The target is a CRM domain-containing protein from a Euryarchaeota archaeon.

Target sequence: MSNIPERIRLMASDSRLQVTVRVGKSGLTESVSQELEAQLVRNEVVKAKLNRGLAQDSAARELLWRQLEEAASARLVMARGNVAVFWRR

Starting antibody Fv, numbered sequentially along each chain: VH: DVQLVESGGGLVQPGGSRKLSCSASGFEFDDFLMHWVRQAPEKGLEWVAYIFKDGTTKYYADTVKGRFTISRDDPKNTLFLQMTSLRSEDTAMYYCVRNVNRASPDPNMFWGQGTTLTVSS VL: DIVMTQATSSVPVTPGESVSISCRSSKSLPNVDPNLFLYWFLQRPGQSPQLLIYRASNRASGVPDRFSGSGSGTAFTLTISRLEAEDVGVYYCMQIGGEPPTFGAGTKLELK

The predicted pose of the binder on its target:
């Protein structure tokens, strides 16, 4: 059961939503977390992307997304490959 | 005012089962990641489990994995810990914990008063 | 599991002094700044724990500014300046970023 509104899920899956946060070679840093948090104050959804090869496998990638969710006080809406969309209620 | 009230503890025999409840009020329950944390008598804190806001993503300490199940009923503002195959080392005060959420108007972490489980013959 | 080590189990203190409490993690999380997931708690006698510091250095709401946290890599410190009698109790560090989250064993501050 999900408590994410359908409107938010539709926004998250819209192919026009651009990546505006990137987790680069340095990984999940305080500045990446602060940037995501700040963008979520201004925008209902934010799409983030992991640098290729940052996560060793799909389990490591999932953990990294949950770590980012926790660090930025965000809500993970969806993740697909190296991209994920976050929401702040 | 934020309240977390744990219940369901008490005396249980080894090998037994018990379900703890945590009744939440005064905040938007579904906005928060929730934990169970326990503290054996005269010992330190031990993390037990947490459940994400989605209600399906769950993690457990190795010491309880396979025996304990965390769950939440967001419409009823209730967190649960279903415990089976209880052992004497599960004897502890069990705390319900609301994680910090800076996106909330009330962002602070909050701990309940705890409920005591005693596993003894 | 990441083991959080608080090397000192007990520190006798006097109101007005400054005291530092250490916490060290056994390893770093891959590709994350460990400061993001380092928490400090105080458990006063007979009470539930309360959060003091999150993200290694951020004070929780309502926590006096005499409490400060710092950290680098695997080493973290909580500092209490101008200690007050009400600051006695057991201090725990915790990391929440790894699987599983883990606490240190605690450092007890008690009046001389």
């Amino acid at each position: 059961m999900s408590n994410i509104p359908e409107r938010i899920r539709l926004m998250a899956s819209d192919s026009r939503l651009q990546v505006t946060v990137r987790v680069g070679k340095s990984g999940l840093t305080e500045s990446v977390s602060q940037e995501l948090e700040a963008q979520l104050v201004r925008n209902e959804v934010v799409k983030a992307k992991l640098n290729r090869g940052l996560a060793q496998d799909s389990a490591a990638r999932e953990l990294l997304w949950r770590q980012l969710e926790e660090a930025a006080s965000a809500r993970l809406v969806m993740a697909r490959g190296n991209v994920a969309v976050f929401w702040r209620r | 005012d934020v309240q977390l009230v744990e219940s369901g503890g008490g005396l249980v025999q080894p090998g037994g089962s018990r379900k703890l409840s945590c009744s939440a009020s005064g905040f938007e329950f579904d906005d928060f990641l929730m934990h169970w944390v326990r503290q054996a008598p005269e010992k330190g804190l031990e993390w037990v489990a947490y459940i994400f806001k989605d209600g399906t993503t769950k993690y457990y300490a190795d010491t309880v994995k396979g025996r304990f199940t965390i769950s939440r009923d967001d419409p009823k503002n209730t967190l649960f810990l279903q415990m089976t195959s209880l052992r004497s080392e599960d004897t502890a005060m069990y705390y319900c914990v609301r994680n910090v959420n800076r996106a909330s108007p009330d962002p602070n972490m909050f701990w309940g008063q705890g409920t005591t489980l005693t596993v003894s013959s | 599991d990441i083991v959080m080590t608080q090397a000192t189990s007990s520190v006798p203190v006097t109101p007005g002094e400054s005291v530092s409490i250490s916490c060290r993690s056994s390893k770093s999380l891959p590709n994350v700044d460990p400061n993001l997931f380092l928490y400090w708690f105080l458990q006063r006698p007979g009470q539930s724990p309360q959060l003091l510091i999150y993200r290694a250095s951020n004070r929780a709401s309502g926590v006096p500014d005499r409490f400060s946290g710092s950290g680098s890599g695997t080493a973290f410190t909580l500092t209490i300046s101008r200690l007050e009698a009400e600051d006695v109790g057991v201090y725990y560090c915790m990391q929440i970023g790894g699987e599983p989250p883990t606490f240190g064993a605690g450092t007890k501050l008690e009046l001389k």

All structures and binding effects described here are computed predictions, not laboratory measurements.

## Candidate 1: CDR-H1, H2 and L3

With VH Asp30Gln, Lys53Asn and Thr57Gln and VL Gly97His in place, the binder is predicted to fall far below the baseline, here the starting design. No reliable binding mode emerges. In the baseline, VH Asp30 pairs with target Arg89 and hydrogen-bonds to Asn3, while VH Lys53, VH Thr57 and VL Gly97 hydrogen-bond to target Ala74, Arg66 and Gln67, respectively. Neutralizing the aspartate forfeits a salt bridge, but any of the mutations could be responsible.

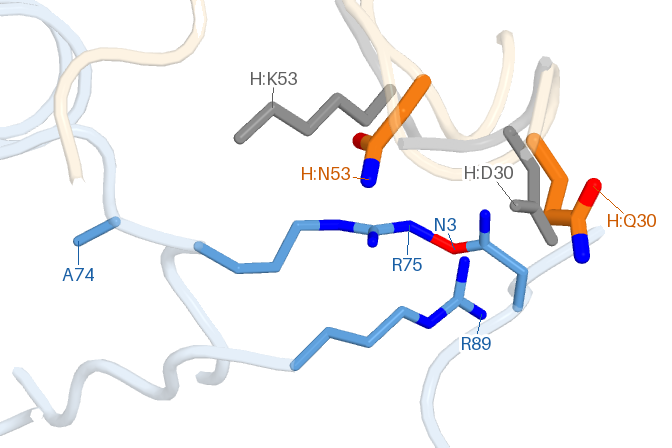
VH Lys53Asn and Asp30Gln overlaid on the baseline pose near target Asn3, Ala74, Arg75 and Arg89, with old side chains gray, new ones orange and target residues blue. Here and below, any dashes link polar atoms that lie close in one sampled model; the description keeps to bonds found in a majority of the models.

## Candidate 2: VH position 32

Introduce VH Phe32His and predicted binding improves. Neither side chain keeps steady contact with the target, so the effect is probably indirect, perhaps a resettling of CDR-H1. VH Leu33 and Phe52 now lie against target Glu70, which loses its contacts with VL Phe37 and Tyr39, and VH Asp54 fits more closely against target Arg66. This becomes the baseline.

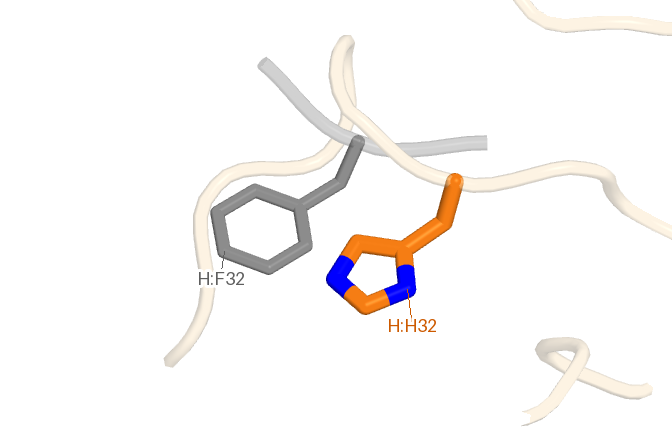
VH Phe32His, with no target residue close enough to draw.

## Candidate 3: CDR-H1, H2 and L1

VH Asp31Asn and Tyr50Phe with VL Asp33Gln render the binder much less potent in the prediction, leaving its placement uncertain. VH Asp31 forms a salt bridge with target Arg75 that neutral asparagine cannot reproduce. VH Tyr50 only grazes target Leu63, and VL Asp33 bonds backbone to backbone with target Leu28. The lost charge is a plausible cause, though it is not isolated.

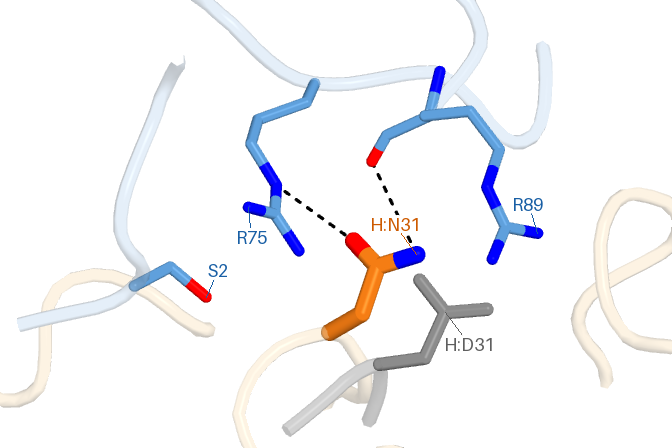
VH Asp31Asn near target Ser2, Arg75 and Arg89.

## Candidate 4: VH position 103

Relative to the baseline, VH Ala103His weakens the predicted association. The CDR-H3 alanine just brushes target Ser73, whereas histidine presses against Glu37, Ser73 and Arg88 and hydrogen-bonds to the target backbone at Ala72 and Ser73. These added contacts do not explain the decline. Burying a bulkier polar group among charged residues may cost more than it returns.

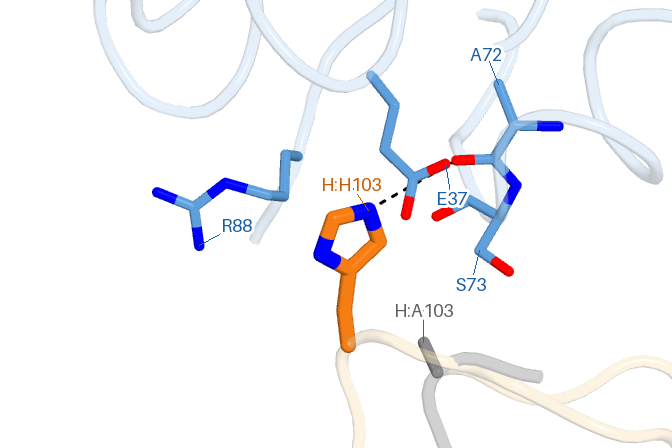
VH Ala103His near target Glu37, Ala72, Ser73 and Arg88.

## Candidate 5: CDR-H2 and L1

Carrying VH Lys53His and Asp54Thr and VL Phe37Thr, the binder is predicted to underperform the baseline badly, with no dependable pose. VH Lys53 normally lies along target Glu69 and Arg75 and reaches the Ala74 backbone, VH Asp54 pairs with target Arg66, and VL Phe37 covers target Leu28 and Gln67. Reach, charge and aromatic surface go together, so their costs cannot be separated.

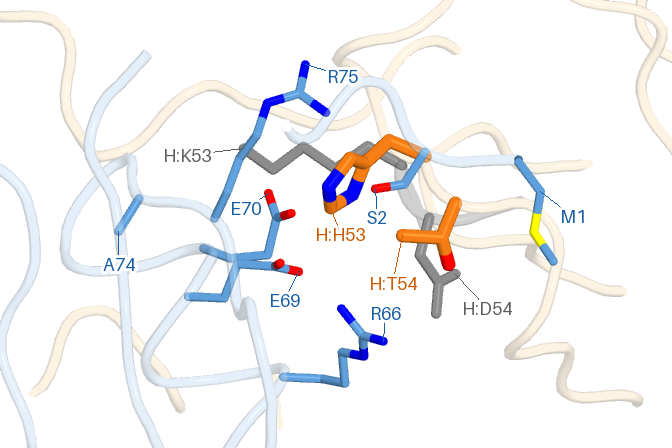
VH Lys53His and Asp54Thr overlaid on the baseline pose, with target residues including Arg66, Glu69, Ala74 and Arg75.

## Candidate 6: CDR-H3, L1 and L2

Combine VH Asn101Val and Arg102Asn with VL Leu36Ile and Arg55Lys, and computed binding declines steeply. The complex is no longer well defined. Valine cannot offer the side-chain hydrogen bond of VH Asn101 to target Ser73, and asparagine cannot replace the salt bridge from VH Arg102 to target Glu37. The VL mutations are more conservative, but both alter residues touching target Glu30 and may also contribute.

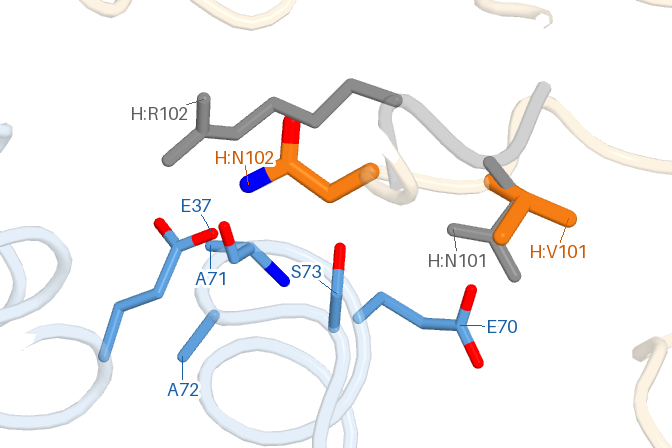
VH Arg102Asn and Asn101Val overlaid on the baseline pose near target Glu37 and Glu70 through Ser73.

## Candidate 7: CDR-H2, H3 and L3

VH Phe52Ile and Arg102Gly with VL Ile96Met make the binder far less potent in the model, which finds no convincing pose. The flat ring of VH Phe52 rests on target Arg66 and Glu70, a fit that branched isoleucine may not match. Glycine again removes the partner of target Glu37. VL Ile96 only skims target Gln67, making the VH mutations the likelier causes.

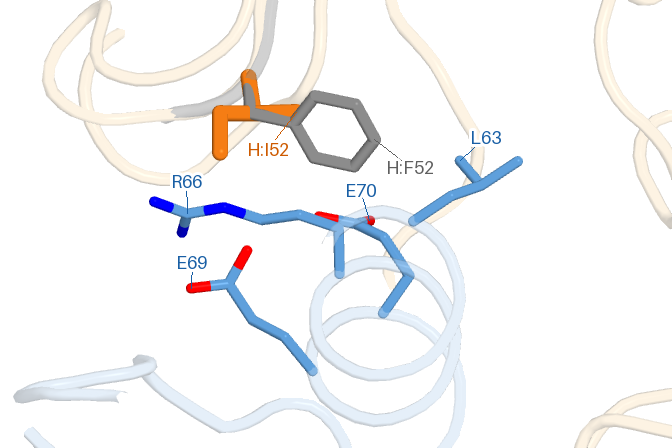
VH Phe52Ile overlaid on the baseline pose near target Leu63, Arg66, Glu69 and Glu70.

## Candidate 8: VL position 36

Compared with the baseline, VL Leu36Pro greatly weakens the predicted association and leaves the pose unresolved. The leucine nestles against target Leu28, Thr29 and Glu30, where a loop enters a helix. Proline has less reach and constrains the backbone, so it may both shrink this contact and distort CDR-L1, whose Asn31 and Asp33 bond to the backbone of target Leu28.

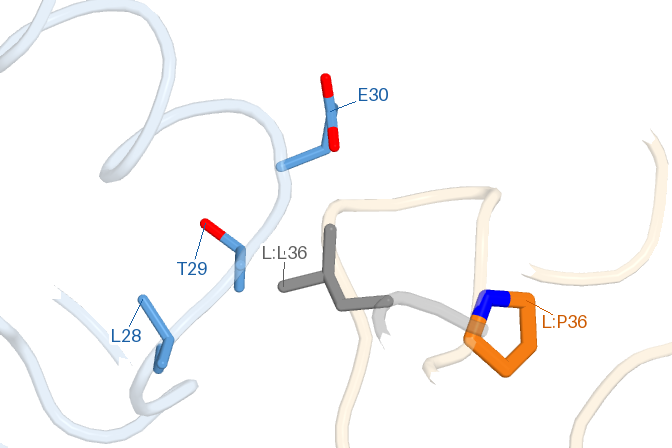
VL Leu36Pro overlaid on the baseline pose near target Leu28, Thr29 and Glu30.

## Candidate 9: CDR-H3 and L1

With VH Asn99Asp and VL Asn31Gly, Val32Leu and Leu36Phe, the binder appears in the model to trail the baseline by a wide margin, without a settled pose. VL Asn31 ties CDR-L1 to target Leu28 and Leu54, and glycine removes its side chain while VL positions 32 and 36 grow. The new VH aspartate would also put negative charge near target Glu70. Loop distortion and repulsion are both plausible.

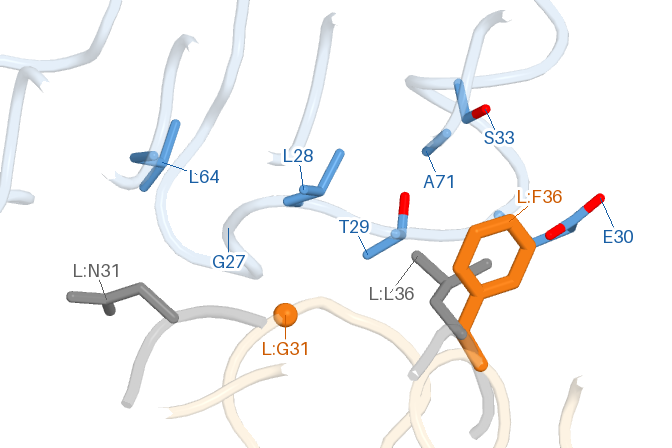
VL Leu36Phe and Asn31Gly overlaid on the baseline pose, with target residues including Leu28, Glu30, Ser33 and Ala71.

## Candidate 10: CDR-H2, L1 and L3

Introduce VH Thr56Ser with VL Leu38Phe and Pro100His, and the result is better predicted binding. None of these positions steadily touches the target before or after, and VL Glu99 actually loses contact with target Leu63. The contacts do not account for the gain, which may reflect how the loops are supported. All three mutations join the baseline.

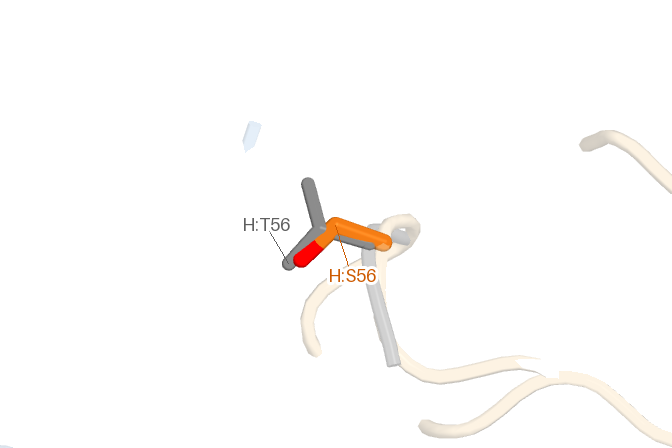
VH Thr56Ser, with no target residue close enough to draw.

## Candidate 11: VH position 57

VH Thr57Asp leaves the binder much less potent by prediction, and no trustworthy pose remains. The threonine sits against target Arg66 and hydrogen-bonds to it. Aspartate might seem a natural partner, but VH Asp54 already pairs with that arginine and target Glu62 is nearby. Crowded negative charge, or loss of threonine's close fit, could explain the result.

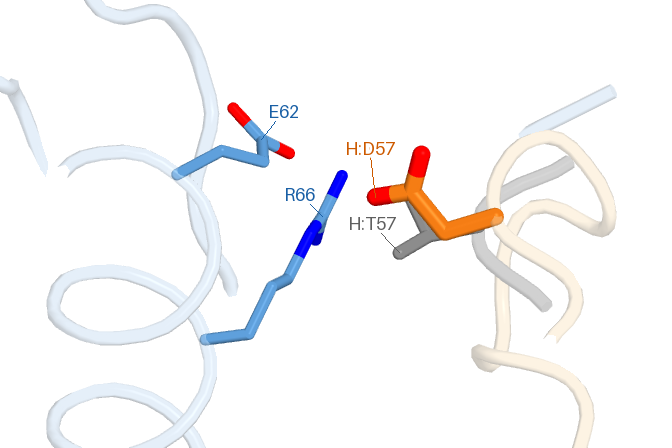
VH Thr57Asp overlaid on the baseline pose near target Glu62 and Arg66.

## Candidate 12: CDR-H1 and L3

Against the baseline, VH Glu28Ile, Asp30Thr and Leu33Trp with VL Gly97Asp sharply weaken the modelled association, and the binder cannot be placed with confidence. Threonine gives up the salt bridge from VH Asp30 to target Arg89, and VH Glu28, at the edge of that arginine, also loses its charge. Tryptophan may be too large where VH Leu33 meets target Glu70, while aspartate could disturb the VL Gly97 backbone bond to target Gln67.

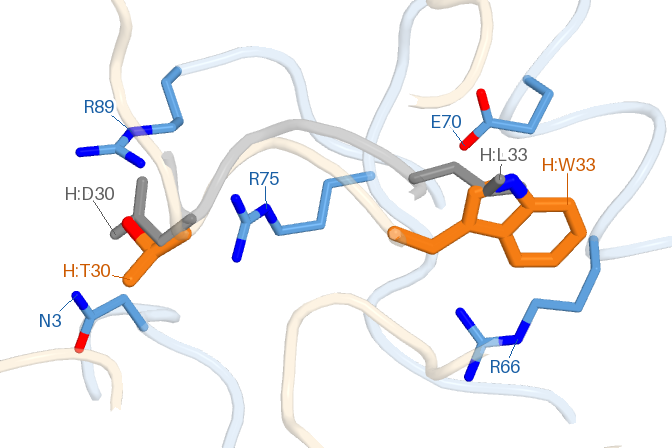
VH Leu33Trp and Asp30Thr overlaid on the baseline pose near target Asn3, Arg66, Glu70, Arg75 and Arg89.

## Candidate 13: CDR-H1, H2 and L3

With VH Asp31Glu and Lys53Arg and VL Gly97Asn in place, the binder is expected to underperform the baseline. Both VH mutations preserve charge and add salt bridges, Glu31 to target Arg89 and Arg53 to target Glu70. However, VL Asn97 loses glycine's backbone hydrogen bond to target Gln67, and VL Asn31 loses its bond to the target Leu54 backbone. The VL losses may outweigh the new ion pairs.

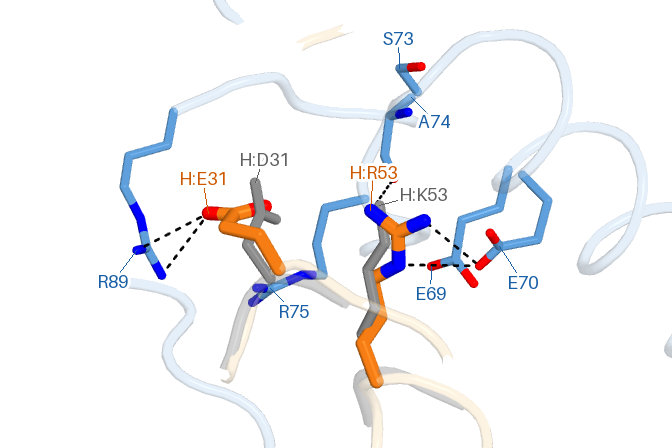
VH Lys53Arg and Asp31Glu, with target residues including Glu69, Glu70, Arg75 and Arg89.

## Candidate 14: CDR-H1, H2 and L1

Bring in VH Asp30Leu, Tyr50Arg and Phe52Ser with VL Phe37Tyr, and predicted binding drops heavily, with no clear pose. VH loses its position 30 salt bridge to target Arg89 and the ring lying over Arg66 and Glu70, and gains a charge near target Leu63. Tyrosine adds a hydroxyl where VL Phe37 fits among target Leu28, Gln67 and Ala71. No single cause can be assigned.

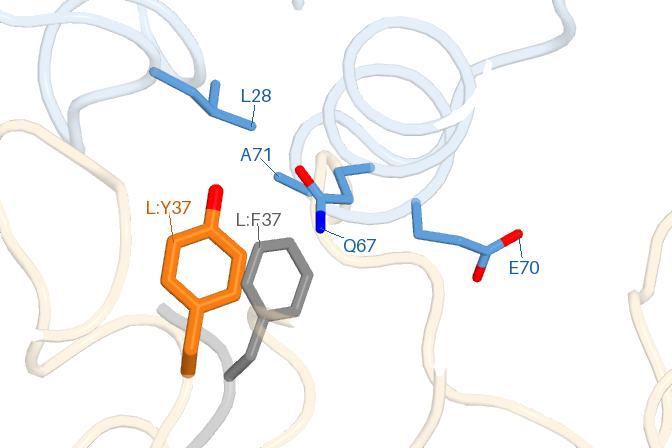
VL Phe37Tyr overlaid on the baseline pose near target Leu28, Gln67, Glu70 and Ala71.

## Candidate 15: VL position 36

VL Leu36Phe, now on its own, lowers the binder's predicted potency. The ring keeps leucine's contacts with target Leu28, Thr29 and Glu30 and extends to Ser33 and Ala71. Elsewhere, VH Glu28 gains a salt bridge with target Arg89. The contacts alone do not explain the decline, but together with the proline result they suggest that leucine's size and shape suit this site.

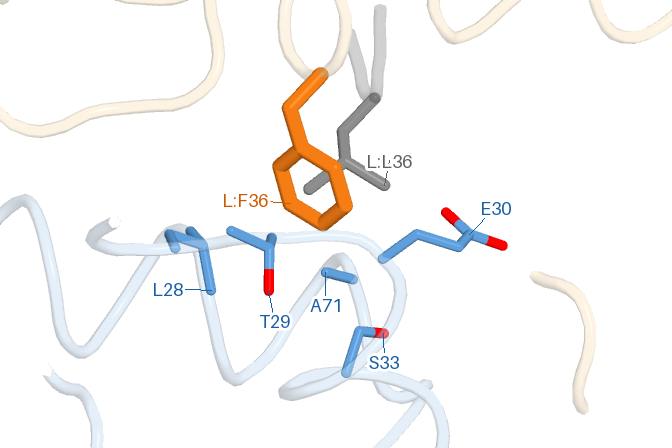
VL Leu36Phe near target Leu28, Thr29, Glu30, Ser33 and Ala71.

## Candidate 16: CDR-H3, L2 and L3

Relative to the baseline, VH Pro105Lys and Pro107Arg with VL Asn58Asp and Pro101Val strengthen the predicted association. None makes steady target contact, though replacing prolines may let the loops settle differently. VH Asp30 gains a salt bridge with target Arg75 while losing its bond to Asn3, and VL Phe37 regains contact with target Glu70. VH Thr57 no longer hydrogen-bonds to target Arg66, so that bond seems dispensable. The whole set is carried forward.

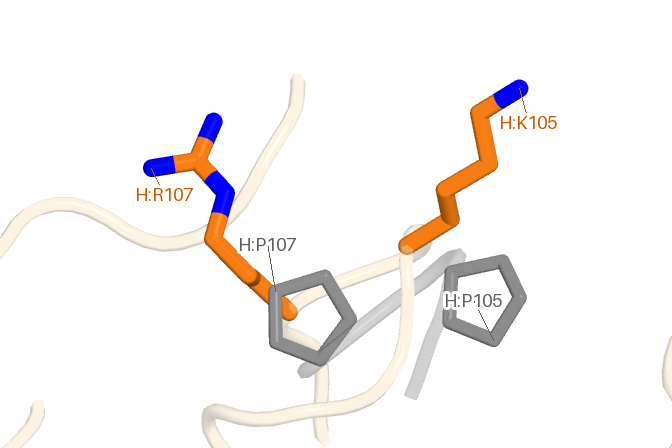
VH Pro105Lys and Pro107Arg, with no target residue close enough to draw.

## Candidate 17: CDR-H2, H3 and L1

With VH Gly55Leu, Asn99Arg and Ala103Gln and VL Phe37Gln, the binder is predicted to fall well short of the baseline. VH Leu55 reaches target Met1, VH Gln103 hydrogen-bonds to target Glu37, and VH Arg99 remains marginal to target Glu70. Meanwhile, VL Gln37 loses the ring's contacts with target Gln67, Glu70 and Ala71. VH Asp30 loses its salt bridge to target Arg75, which now has the like-charged VH Lys53 close by, and VH Arg102 loses its backbone bond to target Ser73. The peripheral gains apparently cannot offset these losses.

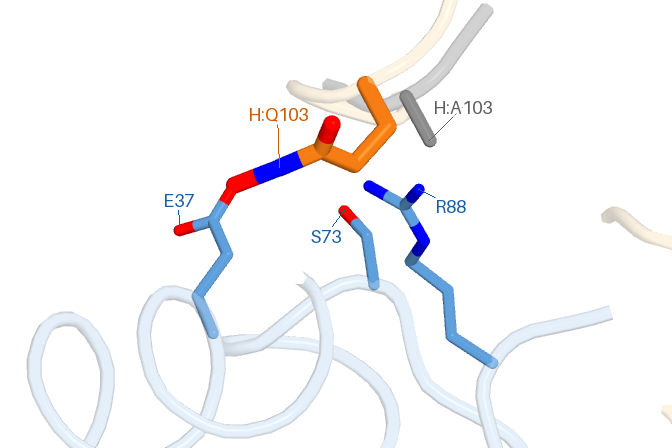
VH Ala103Gln near target Glu37, Ser73 and Arg88.

## The resulting design and what the predictions favor

Candidate 16 is the best overall, with a confidently modelled interface and far better predicted binding than the start. It carries VH Phe32His, Thr56Ser, Pro105Lys and Pro107Arg, and VL Leu38Phe, Asn58Asp, Pro100His and Pro101Val.

Final sequence: VH: DVQLVESGGGLVQPGGSRKLSCSASGFEFDDHLMHWVRQAPEKGLEWVAYIFKDGSTKYYADTVKGRFTISRDDPKNTLFLQMTSLRSEDTAMYYCVRNVNRASKDRNMFWGQGTTLTVSS VL: DIVMTQATSSVPVTPGESVSISCRSSKSLPNVDPNLFFYWFLQRPGQSPQLLIYRASDRASGVPDRFSGSGSGTAFTLTISRLEAEDVGVYYCMQIGGEHVTFGAGTKLELK

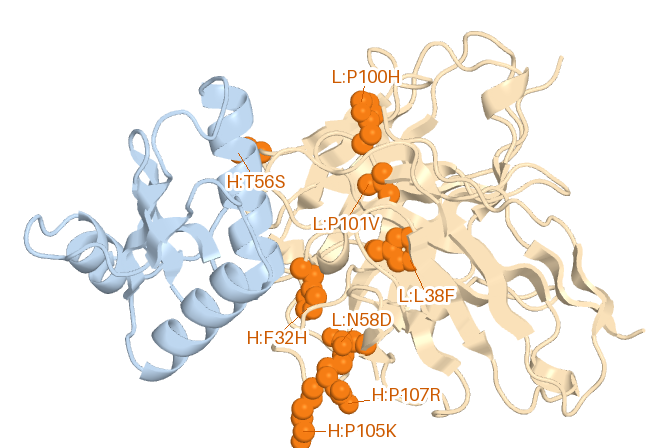
The final complex, with the target pale blue, the binder pale orange and side chains that differ from the start as orange spheres.

The predictions favor keeping the contact residues and adjusting the loops around them. Every retained mutation lies at a position without steady target contact, and only VH Phe32His shows its benefit in isolation.

The favored interface matches charge locally. Acidic VH Asp30 and Asp31 serve the target's Arg75 and Arg89 patch, and VH Asp54 serves Arg66. Basic VH Arg102 and VL Arg55 meet target Glu37 and Glu30. Aromatic VH Phe52 and VL Phe37, helped by VH Leu33, cover the target helix from Arg66 to Ala71. VH Lys53 reaches the target Ala74 backbone, VH Asn101 bonds to target Ser73, and VL Asn31 and Asp33 hold the target Leu28 backbone. Most of these preferences rest on modelled contacts and grouped mutations, so their individual weights are uncertain.

The single mutations give the firmest guidance: the predictions favor leucine over proline or phenylalanine at VL 36, threonine over aspartate at VH 57, and alanine over histidine at VH 103. They argue against adding bulk or charge merely because it offers more contact with the target.